Biochemist: How does this 66-residue minibinder sit on its target, a bacterial YdhG-like domain-containing protein?

Target: MQYDVKTPDEYLQKIEDDWRRTSLLQLRALILAAAPDVVESIHYKMLGYALDGDFVFHLNAQRNYVSLYAGDAARIDPEGALLKGLSVGKGCVRFSKSKSVTDSRIVEFIERAVVLKRQGIDFSC

Starting design: VPPSEAELEVMRRTAGAPEARRVARRVFGRIDDADDRQLVGQVIFDILNETDDDAEIAEAIRPQFQ

Structure prediction before any mutation:
Amino acid sequence: MQYDVKTPDEYLQKIEDDWRRTSLLQLRALILAAAPDVVESIHYKMLGYALDGDFVFHLNAQRNYVSLYAGDAARIDPEGALLKGLSVGKGCVRFSKSKSVTDSRIVEFIERAVVLKRQGIDFSC
Amino acid sequence: VPPSEAELEVMRRTAGAPEARRVARRVFGRIDDADDRQLVGQVIFDILNETDDDAEIAEAIRPQFQ
């Protein structure tokens, strides 16, 4: 992230108006739909999403990716079925220009992470 | 606070990038929370995947984490 912002609205105003904005807004919409009570904020100059004061996701637009950070992805998707075909780093899921958020199963991954978080299951790493 | 796996990987990946390495060490040195160290390490690792230029890496890390 390269944006010196203090609020989510500022972040969304400053992100480049290209495929990264599209992908980021799609992921954001999935998070908000899965957890309507989530608190959105800026944390480490990224979009952060917290339930009961504990972050469950971060979103950030990089130069070549939009990254979703959710801690230990293997605890959320142990079979790897939901993230199949996506670029998975050390605790992040990356969406490049060629990877469609809506054609992926990331929505199921996000929903599962929310369920686990509400159950008090620790998937930080 | 012990280094996370992501932090260790960042240190390995910046062995040939002295300015990036110095900036990353400063960032990690200011973080006491283990979950935050893991998150910050993951973000820096993503930056390293976008460019291998020492100055570009350092300039991406510095404003992100100050």
């Amino acid at each position: 992230m390269q944006y010196d912002v203090k609020t989510p609205d500022e972040y969304l105003q400053k992100i480049e108006d290209d495929w990264r904005r599209t992908s980021l807004l799609q992921l954001r919409a999935l998070i908000l739909a899965a957890a309507p009570d989530v608190v959105e904020s800026i944390h480490y100059k990224m979009l952060g999403y917290a339930l009961d004061g504990d972050f469950v996701f971060h979103l950030n637009a990089q130069r070549n990716y939009v990254s979703l950070y959710a801690g230990d992805a293997a605890r959320i998707d142990p079979e790897g079925a939901l993230l199949k075909g996506l670029s998975v780093g050390k605790g992040c899921v990356r969406f490049s220009k060629s990877k469609s958020v809506t054609d992926s199963r990331i929505v199921e991954f996000i929903e599962r992470a929310v369920v686990l978080k509400r159950q008090g299951i620790d998937f930080s790493c | 606070v012990p280094p996370s796996e992501a932090e260790l990987e960042v240190m390995r990946r910046t062995a040939g990038a002295p300015e990036a390495r110095r900036v990353a060490r400063r960032v990690f040195g200011r973080i006491d929370d283990a979950d935050d160290r893991q998150l910050v390490g993951q973000v820096i690792f993503d930056i390293l995947n976008e460019t291998d230029d020492d100055a570009e890496i350092a300039e991406a890390i510095r404003p992100q984490f100050q």

Structural biologist: Every structure and binding effect here is computed, not measured. The binder leans mainly on helix 3. Its L39, V40 and V43 cover a largely hydrophobic patch formed by target Y44, M46, H58 and Y69, while its D46 makes a salt bridge with target R94. The end of helix 4 meets the target loop carrying Y44 and K45, and E5 in helix 1 pairs with target K90. This design is our first template, and any variant predicted to bind better replaces it.

Biochemist: What does the binder mutation E50Y do?

Structural biologist: Predicted affinity is about the same. On helix 3, the glutamate hydrogen-bonds to the backbone of target R63 and N64, whereas tyrosine only rests against them. New contacts elsewhere, including a hydrogen bond from binder D46 to target Q62, may offset the loss. The template keeps E50.

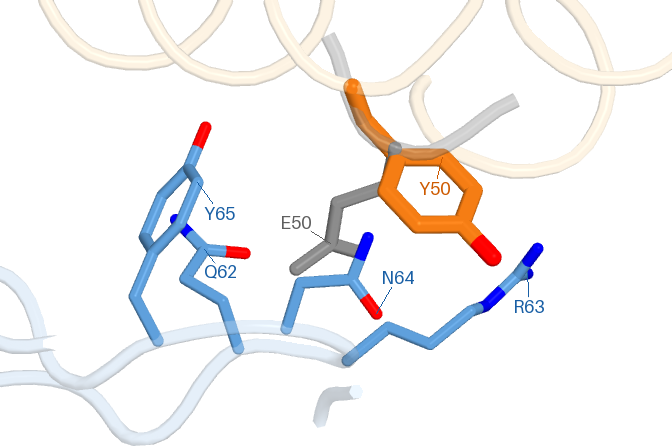
E50Y is shown with the old side chain in gray, the new one in orange, and target Q62, R63, N64 and Y65 in blue. Only one of the repeated predictions is pictured each time, with dashes for its possible hydrogen bonds; only those that persist from model to model count as bonds in the text.

Biochemist: How about Q42Y, on the same helix?

Structural biologist: It is predicted to bind about as well as the template, so it isn't kept. Tyrosine lies against target Y69, K90 and G91 as glutamine does, but lacks its hydrogen bond to the K90 backbone. The site seems able to accommodate a ring.

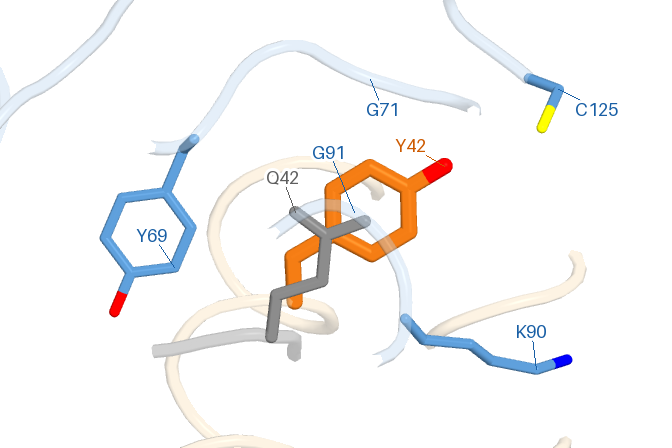
Q42Y is shown with target Y69, K90 and G91.

Biochemist: And Q42E?

Structural biologist: Predicted binding is essentially unchanged. Glutamate has the same neighbors and also loses that hydrogen bond. Although target K90 is close, no salt bridge to the new charge appears. The template stays.

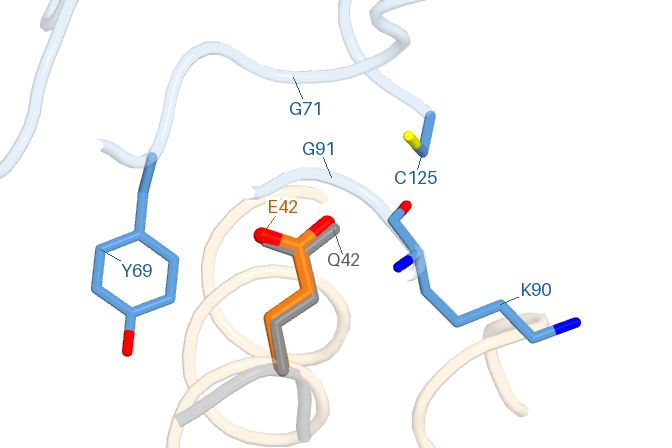
Q42E appears beside target Y69, K90 and G91.

Biochemist: What happens with Q42L?

Structural biologist: Predicted affinity is lower, and the mutation is dropped. Leucine has no amide to bond with the target backbone, but the previous two variants lose that bond harmlessly. This variant can't be placed reliably, so contacts don't explain the decline.

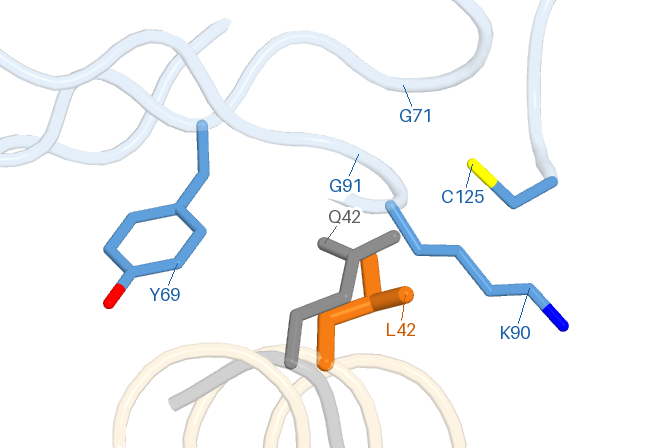
Q42L is drawn with target Y69, K90 and G91.

Biochemist: How does V40K fare?

Structural biologist: It is predicted to weaken binding greatly. In the template, this helix 3 valine sits against the ring of target Y44. With lysine, no dependable binding arrangement emerges. A long, charged side chain probably suits that nonpolar contact poorly, and V40 stays.

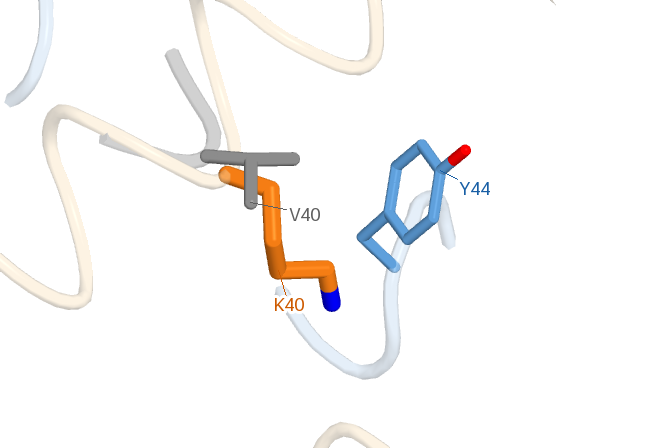
V40K is shown next to target Y44.

Biochemist: What about A60R, in helix 4?

Structural biologist: That variant is predicted to bind better and becomes the template. Alanine only grazes target M1, whereas arginine reaches target Q62 and forms a hydrogen bond. It also comes near the positive charge of target R63, but the added polar contact may outweigh any repulsion.

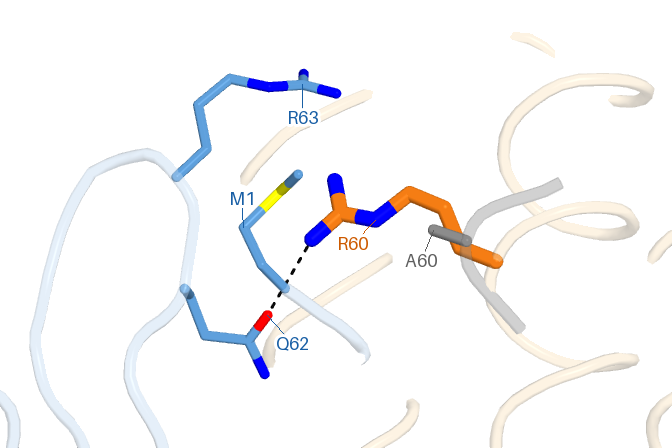
A60R appears with target M1, Q62 and R63.

Biochemist: And Q38M together with L39W?

Structural biologist: Predicted affinity is far lower, so neither is kept. On the template's helix 3, Q38 touches target C125, and L39 nestles among target Y44, M46, H58 and Y69. The variant's position on the target is uncertain. Tryptophan may be too bulky for the leucine's place, though the two mutations' effects can't be separated.

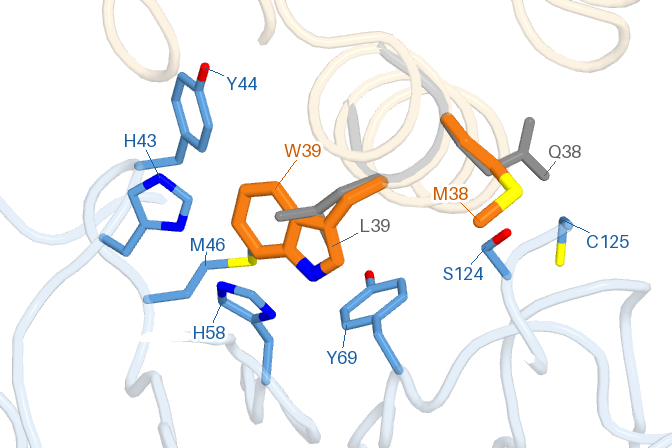
Q38M and L39W are overlaid on the template's pose, with target Y44, M46, H58, Y69 and C125.

Biochemist: What does V40R do?

Structural biologist: It is predicted to bind much worse and is set aside. Where valine gives a compact contact with target Y44, arginine yields no trustworthy placement. Together with the lysine variant, this suggests that long, positive side chains are poorly tolerated here.

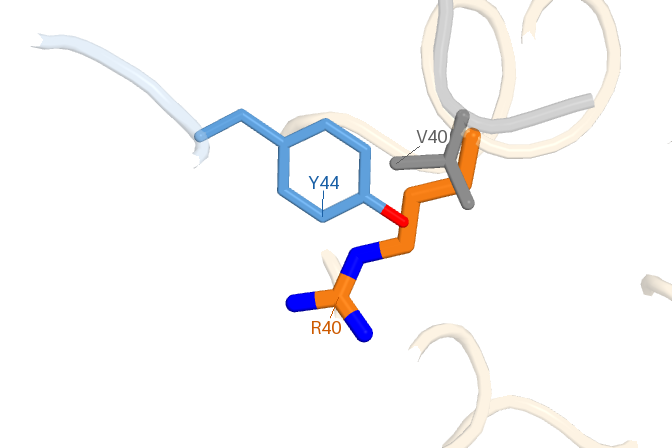
V40R is drawn beside target Y44.

Biochemist: How about combining D46S and Q64S?

Structural biologist: The pair is predicted to weaken binding sharply, so the template stands. Binder D46 hydrogen-bonds to target S67 and Y69 besides pairing with R94, and binder Q64, in helix 4, bonds to the backbone of target Y44. Serine is shorter than either and uncharged, so it probably can't maintain these links. The modelled complex is unreliable, however, and neither mutation can be blamed alone.

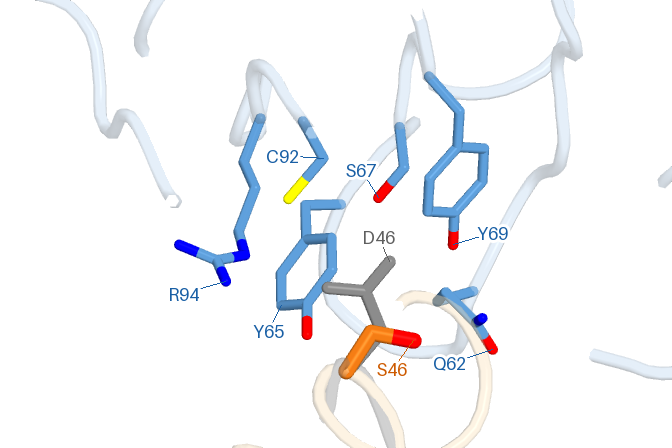
D46S is overlaid on the template's pose, with target S67, Y69 and R94.

Biochemist: What is the effect of P63A?

Structural biologist: Predicted affinity is higher, and the mutation joins A60R in the template. Near the end of helix 4, alanine keeps the backbone hydrogen bond to target K45 and, in this model, loses proline's contact with target Q2. That doesn't explain a gain. Alanine suits helices better than proline does, so it may help this end settle against the target loop.

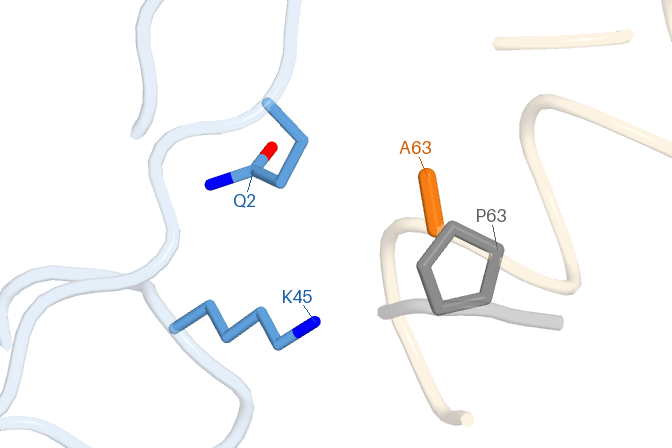
P63A is shown with target Q2 and K45.

Biochemist: And Q42A?

Structural biologist: It is predicted to strengthen binding and is carried forward. Alanine still touches target Y69 and G91, giving up the hydrogen bond that glutamine makes to the G91 backbone in this template. Elsewhere, binder Q38 gains a hydrogen bond to the backbone of target C125, binder N49 gains one to target Y65, and binder F45 meets target K90. A small, helix-favoring residue may let helix 3 seat better, but size can't be the whole story, since tyrosine is tolerated and leucine isn't.

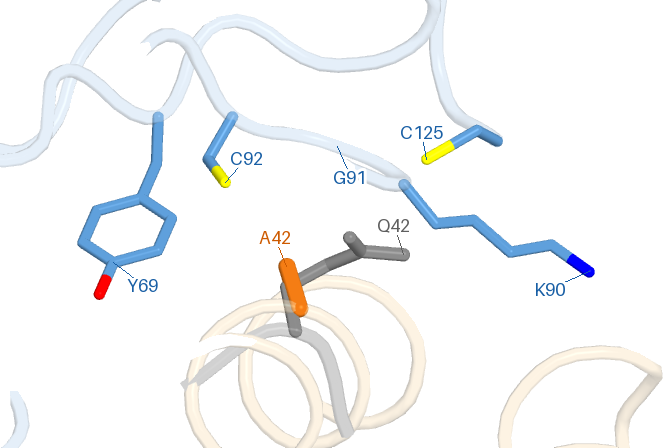
Q42A appears with target Y69, K90, G91 and C125.

Biochemist: How does L39Q compare?

Structural biologist: Its predicted affinity is much lower, so leucine stays. Glutamine still touches target Y44 and H58, and even hydrogen-bonds to the histidine, but it loses target M46 and Y69. The new bond apparently can't repay the lost hydrophobic packing and the cost of taking an amide out of water.

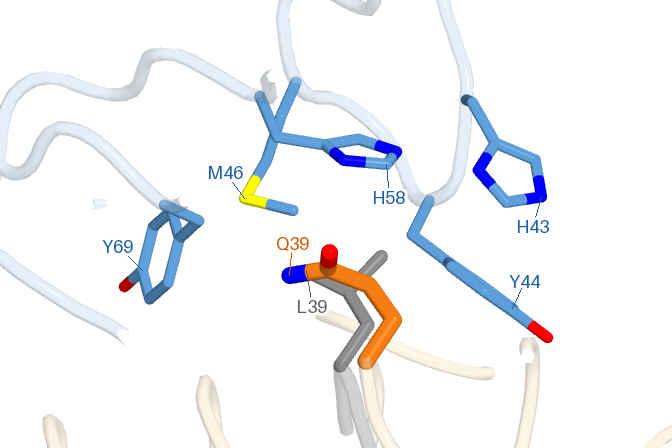
L39Q is drawn among target Y44, M46, H58 and Y69.

Biochemist: What about V43D?

Structural biologist: This variant is predicted to bind far worse and is discarded. One turn along from binder L39, the valine lies against target M46 and Y69. Aspartate leaves the binder without a well-defined placement, plausibly because burying a charge against methionine and an aromatic ring is costly.

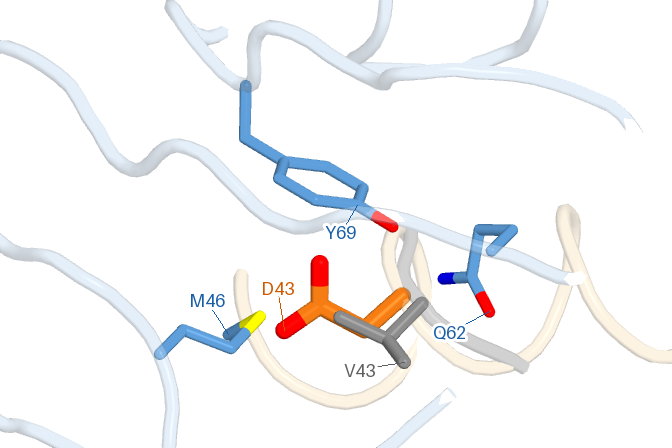
V43D is overlaid on the template's pose, with target M46, Q62 and Y69.

Biochemist: What happens with Q38I?

Structural biologist: Predicted affinity holds about level, and the template is unchanged. Isoleucine keeps the contact with target C125 but can't hydrogen-bond to its backbone, which suggests that glutamine's bond there is dispensable.

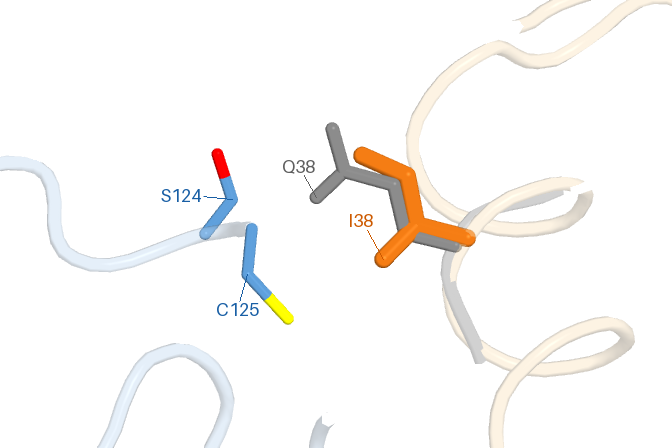
Q38I is shown beside target S124 and C125.

Biochemist: And L39F?

Structural biologist: It is predicted to weaken binding greatly and isn't kept. Phenylalanine touches target Y44, M46, H58 and Y69, just as leucine does. On either side, though, binder Q38 loses its hydrogen bond to target C125, and binder E50 loses its hold on target N64. The larger ring may nudge the helix out of place, although those losses hardly account for so large a drop.

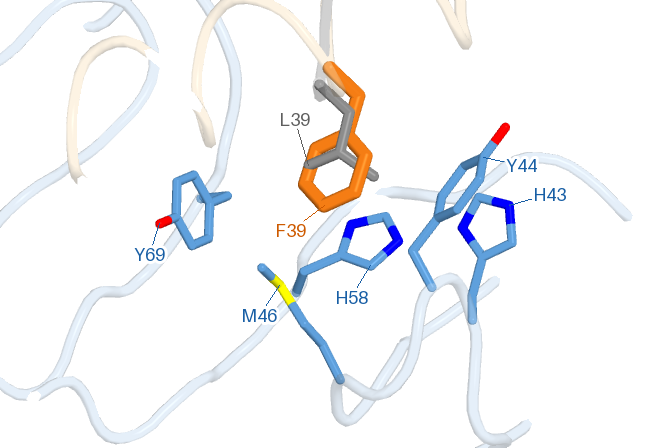
L39F appears among target Y44, M46, H58 and Y69.

Biochemist: How about Q38A with F45A?

Structural biologist: Together they are predicted to strengthen binding, and both enter the template. On helix 3, A38 only brushes target C125, and A45 gives up phenylalanine's contact with target K90. Binder D35 gains a hydrogen bond to target S124, while binder N49 and E50 lose bonds to target Y65 and N64, respectively. The contacts give no clear reason for the gain, and neither mutation can be credited alone.

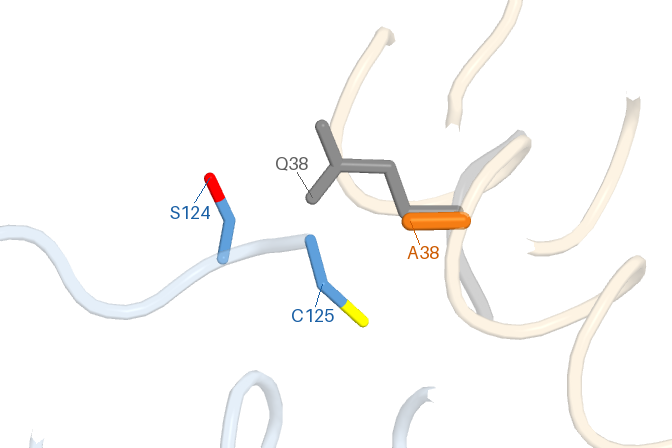
Q38A is drawn with target S124 and C125.

Biochemist: Which design comes out best overall?

Structural biologist: The one carrying Q38A, Q42A, F45A, A60R and P63A, whose predicted affinity is far higher than the starting design's.

Final design: VPPSEAELEVMRRTAGAPEARRVARRVFGRIDDADDRALVGAVIADILNETDDDAEIAERIRAQFQ

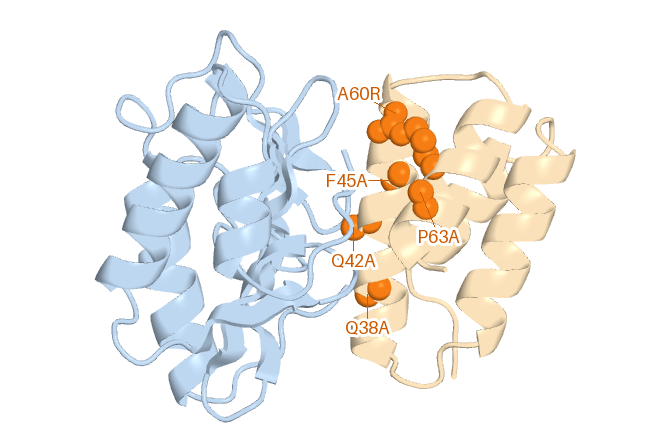
The final complex has the target in pale blue and the binder in pale orange, with side chains that differ from the start as orange spheres.

Biochemist: So what does this target want from a binder?

Structural biologist: The predictions favor a helix with modestly sized aliphatic side chains over target Y44, M46, H58 and Y69: leucine at binder position 39 and valines at 40 and 43. Beside them, the best design keeps D46 bonded to target S67, Y69 and R94, and Q64 bonded to the backbone of target Y44, although those two binder residues are only varied together. In helix 4, the predictions prefer arginine at 60, reaching target Q62, and alanine over proline at 63. They also favor alanine at 42, and at 38 and 45 as a pair, so more contact isn't always better.

They argue against glutamine or a bulky aromatic at binder position 39, long positive side chains at 40, leucine at 42, aspartate at 43, and shortening both 46 and 64 to serine.